Scientist: The target is an acetyltransferase of the GNAT family from Legionellaceae.

Target sequence: MKLTYESEPRPEDIDFLSQGISEYAYLKKGQQPIEAFAFFMRDTDELIIGGCNGSMYYGCLYIDQLWVDERYRKQGIGKQLIEASECLGKEKKCRFSTINTMDGRL

Starting minibinder sequence: GPKVTAEQVKRYLESLGVDDPTVTLVRVDEDNPDRAEFLVKAKSEKTGGEIAFYLRVNKAQVQ

Colleague: All structures and binding effects here are computed predictions, not measurements.

Scientist: What does the binder mutation D19N do?

Colleague: It is predicted to be damaging. The loop aspartate forms a salt bridge with the target's K79, which neutral asparagine cannot do. That loss may be the cause, but the candidate cannot be placed reliably on the target.

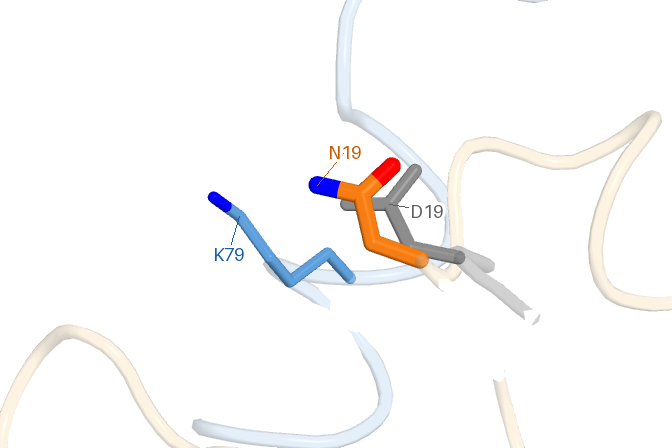
D19N beside target K79, with the old side chain gray, the new one orange and target residues blue. Each close-up shows one of several predicted models, with close polar atoms joined by dashes; the text goes by what most predictions agree on, which may be fewer bonds.

Scientist: And Y12N/Y54F, in the binder's first helix and third strand?

Colleague: Predicted affinity is about unchanged, although the binder moves. Position 12 trades a hydrogen bond to the backbone of target L66 for one to G104. Position 54 leaves target C60 and Y62 for F96, and its backbone pairs with S97 and I99 instead of L61 and I63. The starting design remains the baseline.

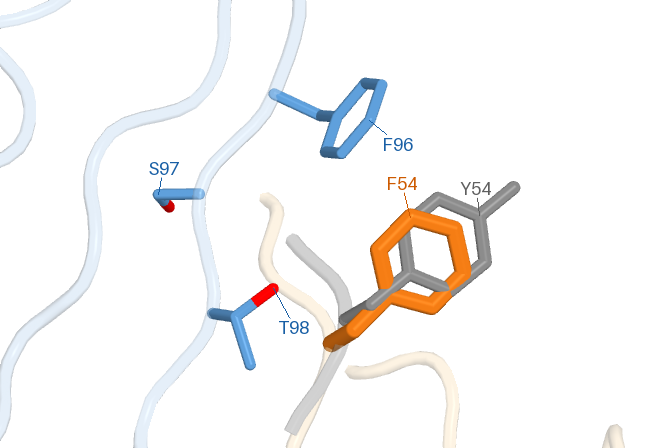
Y54F with target F96, S97 and T98, the old binder overlaid on the new pose.

Scientist: How does V18I/I51M fare?

Colleague: Predicted affinity rises sharply, making this the baseline. Loop residue 18 moves from target I82 to G78 and K79, while M51, in the third strand, retains contact with I82 and E86. The binder's A52 gains a backbone hydrogen bond to target E86, and its E45 loses a salt bridge to K79. The new side chains may fit the target helix more closely, though this pair cannot separate their contributions.

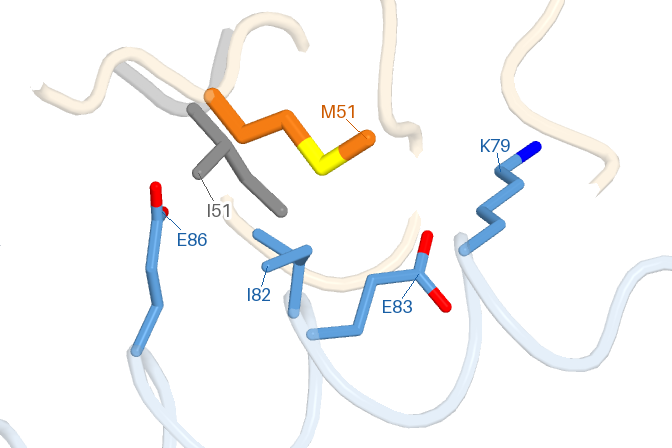
I51M with target K79, I82, E83 and E86.

Scientist: What about L16I, in the first helix?

Colleague: It is predicted to bind better and is carried forward. Isoleucine preserves leucine's contacts with target L66, V68 and R73 and its backbone hydrogen bond with G78. It also nestles against G78, so branching nearer the backbone probably suits the space beside that glycine.

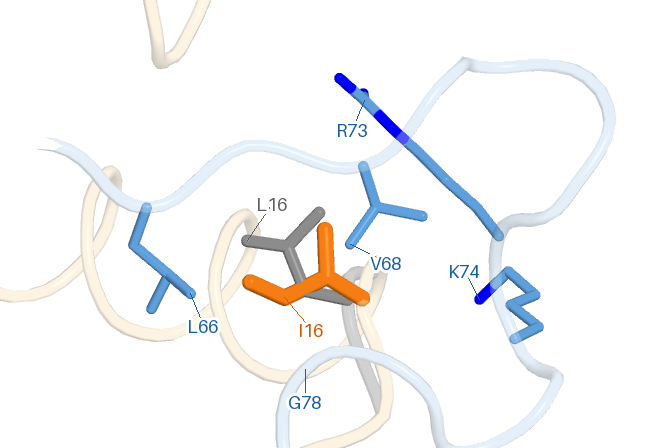
L16I with target L66, V68, R73, K74 and G78.

Scientist: What happens with Y12F?

Colleague: The calculation strongly disfavors it. Without the hydroxyl, the hydrogen bond to target L66's backbone disappears. The binder shifts, putting F12 against target R105 and L106 and pulling its I16 off L66 and R73. The hydroxyl may help position this baseline, although the earlier Y12N pair lost the same bond without a net cost.

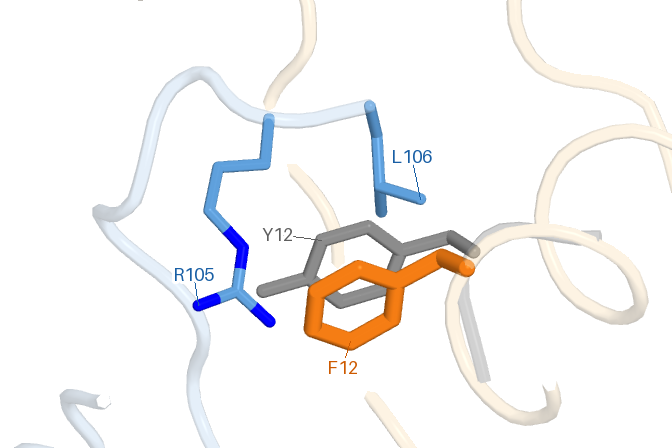
Y12F with target R105 and L106, the old binder overlaid on the new pose.

Scientist: And S15A/F53G?

Colleague: The predicted effect is strongly negative, and no dependable bound arrangement emerges. In the baseline, helix residue S15 bonds to target K74 backbone to backbone, while strand residue F53 lies against target L61, I63 and I82. Glycine removes that ring and makes strands more flexible, a plausible cause, but S15A may contribute.

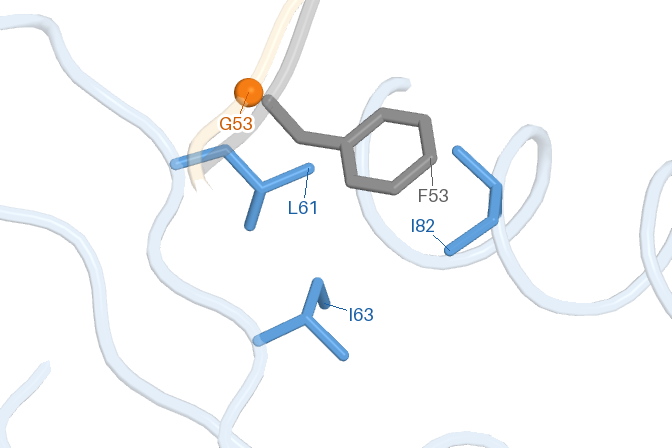
F53G with target L61, I63 and I82, the candidate overlaid on the baseline pose.

Scientist: What does Y54L do?

Colleague: Predicted affinity falls. Leucine keeps the backbone bonds with target L61 and I63 and still touches Y62, but the C60 contact goes and the binder shifts. A broad aromatic ring probably covers this target strand better.

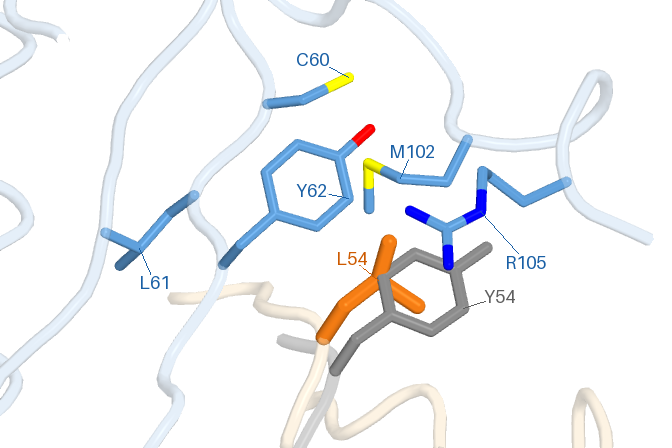
Y54L with target C60, L61, Y62, M102 and R105.

Scientist: And L55W, next along the strand?

Colleague: That is predicted to be advantageous and joins the baseline. Leucine touches only target I63, whereas tryptophan also reaches L66 and donates a hydrogen bond to the D64 backbone. Binder R35 gains a salt bridge with D64, and binder F53 now meets L66. These additions apparently outweigh losing the bond from binder Y12 to L66.

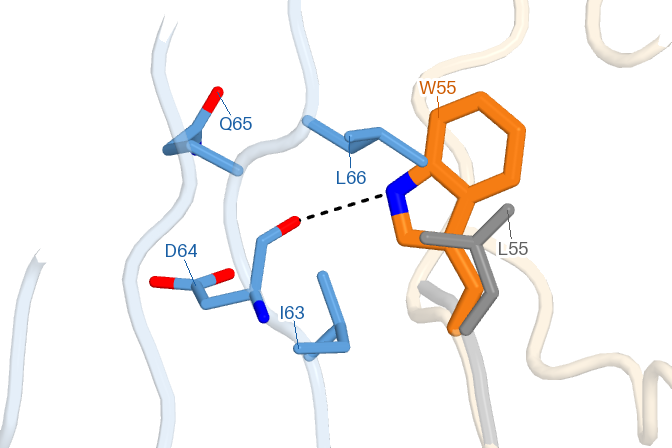
L55W with target I63, D64, Q65 and L66.

Scientist: What if I18V restores the starting residue?

Colleague: The candidate is predicted to bind worse. Valine only grazes target G78, K79 and I82, and the binder's M51 and F53 lose contact with K79 and L66, respectively. This isolates a benefit of isoleucine, whose extra carbon probably helps seat the loop against the target helix.

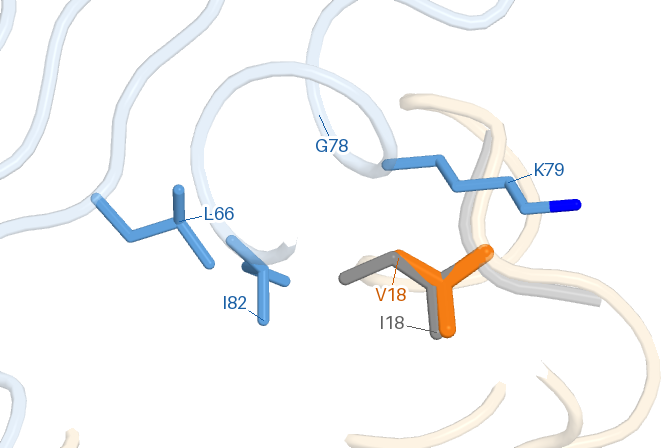
I18V with target L66, G78, K79 and I82.

Scientist: How about K43W/F53G?

Colleague: Predicted affinity drops steeply, leaving the binder's placement uncertain. K43, in the second strand, only brushes target K79 in the baseline, whereas F53 contacts L61, I63, L66 and I82. Both candidates containing F53G fare badly, which points to the missing ring without isolating it.

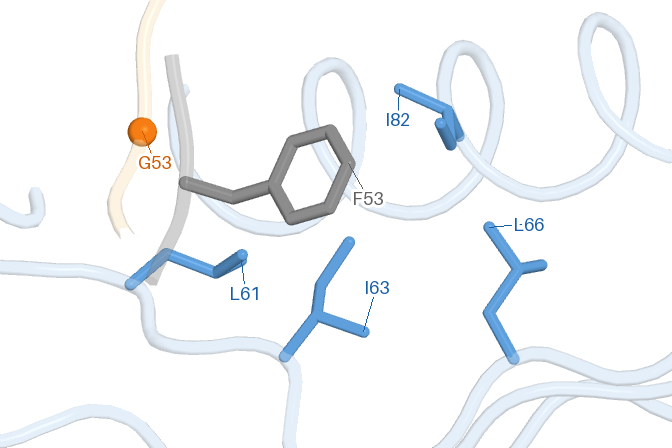
F53G with target L61, I63, L66 and I82.

Scientist: What is the effect of S44D, in a binder loop?

Colleague: It is disfavored by the calculation. Serine sits against target E83 and hydrogen bonds to it. Aspartate instead brings negative charge near E83 and E86, so repulsion is the likely explanation. Binder T47 also loses its contact with E83.

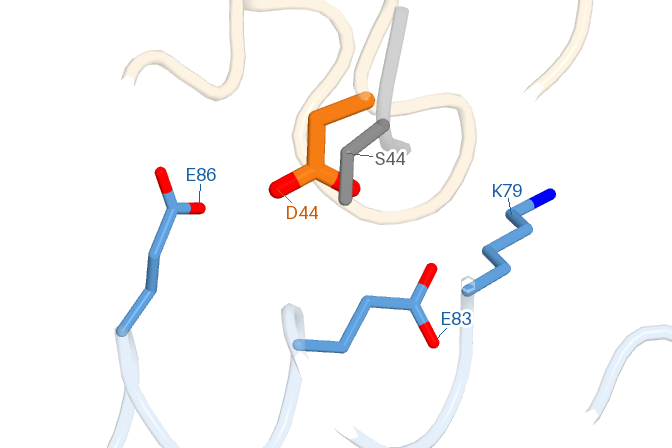
S44D with target K79, E83 and E86.

Scientist: And W55N?

Colleague: It is predicted to be very damaging. Asparagine can donate a hydrogen bond but lacks the broad surface that tryptophan lays over target I63 and L66. That probably matters, though the modelled complex is too uncertain to show new contacts.

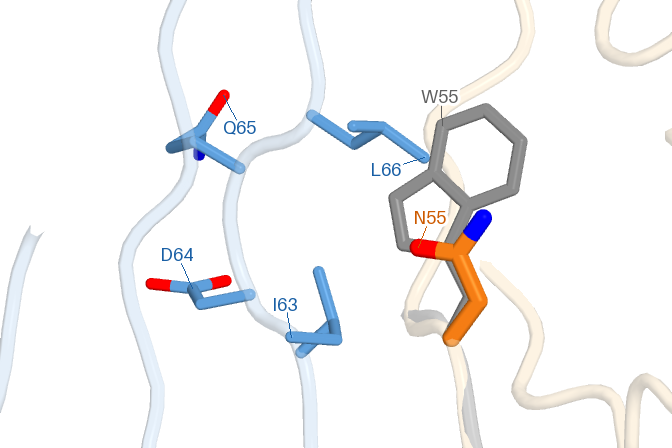
W55N with target I63, D64, Q65 and L66, the candidate overlaid on the baseline pose.

Scientist: Where does E45I/Y54R come out?

Colleague: It is predicted to bind far worse. Loop position 45 has no stable target contact before or after. R54 keeps the backbone pairing and touches target Y62 but loses C60, while binder F53 loses target L66. Replacing a ring with a flexible, charged chain may be responsible, although E45I cannot be excluded.

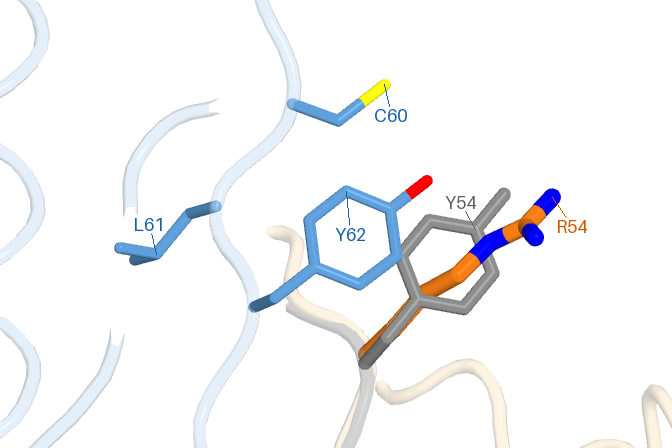
Y54R with target C60, L61 and Y62.

Scientist: What about E45D alone?

Colleague: It is predicted to be tolerated, with little change, and the baseline stays. Neither acidic residue holds a lasting target contact, which probably explains why the shortening hardly matters.

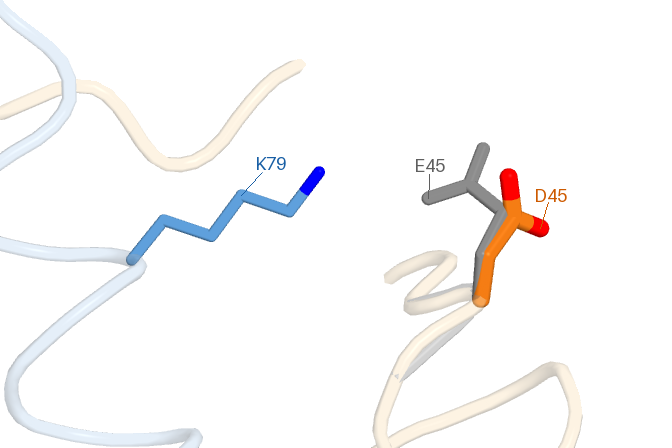
E45D with target K79.

Scientist: And K46V/W55Y?

Colleague: The predicted effect is large and negative. Valine keeps the loop's contact with target E83 and adds C87, while binder S44 switches its hydrogen bond from E83 to E86. Tyrosine still covers target I63 and L66 but misses the D64 backbone bond, and binder R35 loses its salt bridge. An aromatic ring alone may not replace tryptophan, but either mutation could carry the cost.

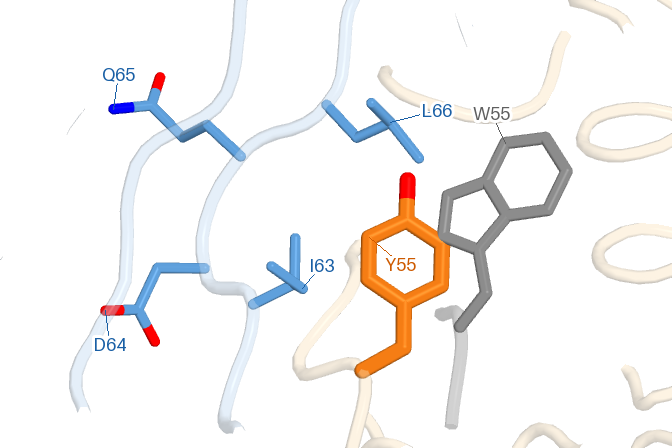
W55Y with target I63, D64, Q65 and L66.

Scientist: How does I16M/I18L compare?

Colleague: Predicted affinity falls a long way. M16 loses target L66, and its backbone bond moves from G78 to K79. L18 touches target K79 and I82 rather than G78 and K79. Both remain hydrophobic, so shape seems to matter at one or both positions.

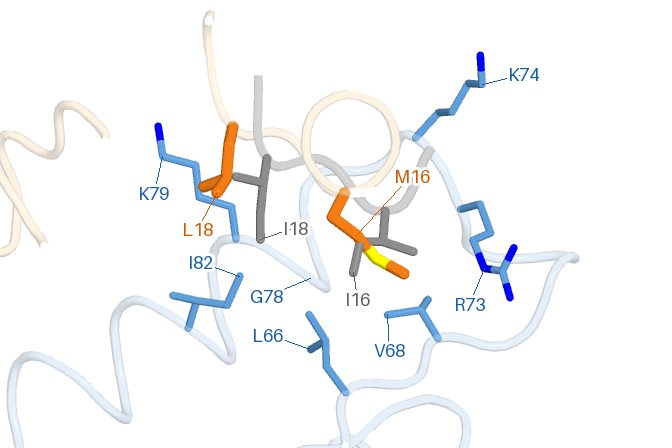
I16M/I18L with target L66, V68, R73, K74, G78, K79 and I82.

Scientist: What does E50T do, in the third strand?

Colleague: The predicted effect is about neutral, so the baseline keeps glutamate. Either residue merely skims target E86, suggesting that this position contributes little.

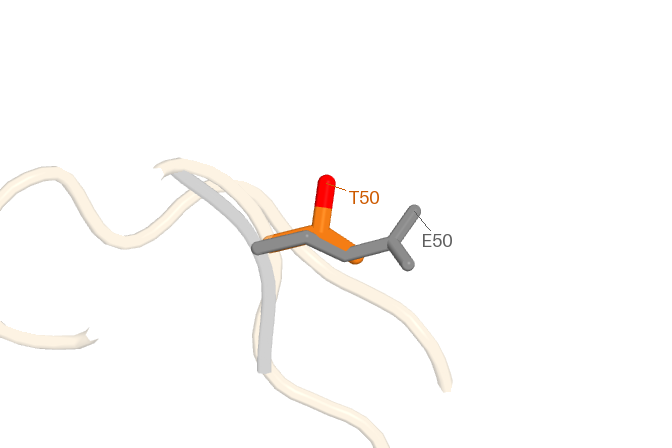
E50T, with no target residue near enough to draw.

Scientist: And Y12E/I18M?

Colleague: The calculation heavily disfavors the pair. Y12 touches the target only lightly in this baseline, whereas E12 forms a salt bridge with target R73 and reaches R105 and L106 as the binder shifts. M18 exchanges target G78 for I82. Binder I16 loses target L66 and binder R35 loses D64, so the new contacts apparently fail to repay those displaced.

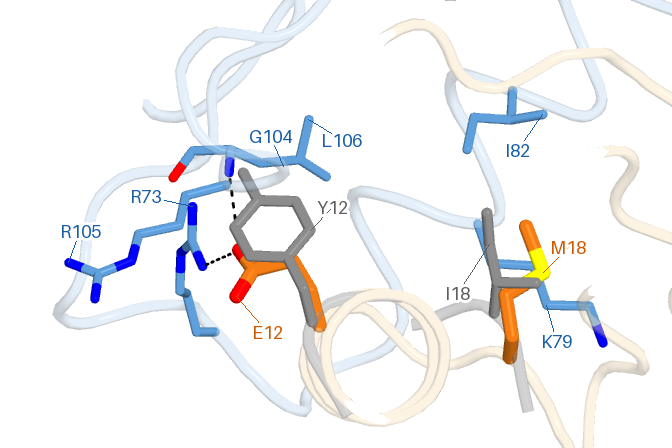
Y12E/I18M with target R73, K79, I82, G104, R105 and L106, the old binder overlaid on the new pose.

Scientist: What happens with W55V?

Colleague: It is predicted to bind much worse. Tryptophan's contacts with target I63, D64 and L66 vanish, and the repositioned binder leaves valine scarcely reaching target I99 and T101. Binder R35's salt bridge also goes. Valine suits strands but is probably too small for this site.

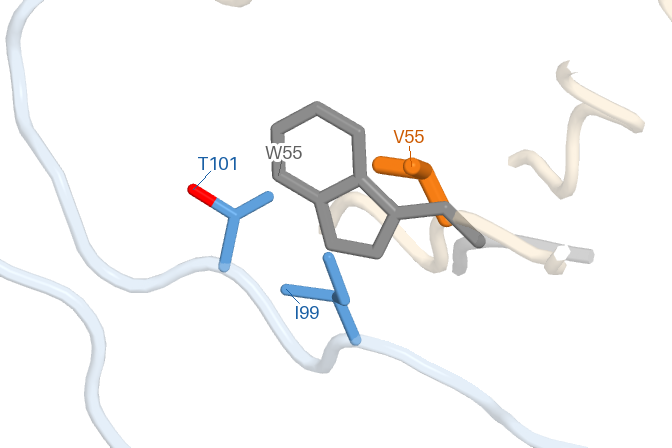
W55V with target I99 and T101, the old binder overlaid on the new pose.

Scientist: Which design ranks best overall?

Colleague: The one carrying L16I/V18I/I51M/L55W. It is predicted to bind far better than the start, with a confidently modelled interface.

Its sequence is: GPKVTAEQVKRYLESIGIDDPTVTLVRVDEDNPDRAEFLVKAKSEKTGGEMAFYWRVNKAQVQ

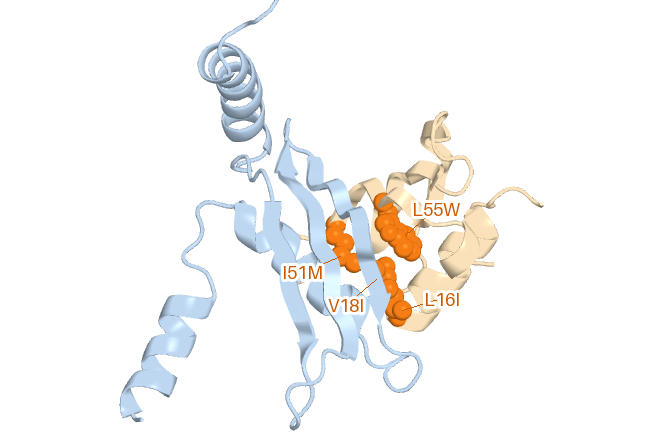
The final complex, with the target pale blue, the binder pale orange and side chains that differ from the start as orange spheres.

Scientist: So what does this target want from a binder?

Colleague: The predictions favor a binder strand that pairs with target L61 and I63 through the backbones of Y54 and R56 and carries large aromatic side chains. Binder F53 fills the hydrophobic patch between the target's strand and helix, Y54 covers target C60 and Y62, and W55 spans I63 and L66 while bonding to D64's backbone. Binder R35 and R56 complement D64's charge.

Around the target helix, they favor isoleucine at binder positions 16 and 18, beside G78, and a small, neutral hydrogen bond donor at 44, facing E83. Binder M51 fits against K79 and I82, though its own contribution is unresolved. Positions 45 and 50 tolerate aspartate and threonine, respectively.

They disfavor negative charge at 44, smaller residues at 55, and candidates lacking a ring at 53 or 54. Neutralizing binder D19 or changing Y12 also looks risky, especially when the binder slides toward target R105 and L106 and gives up its packing around L66.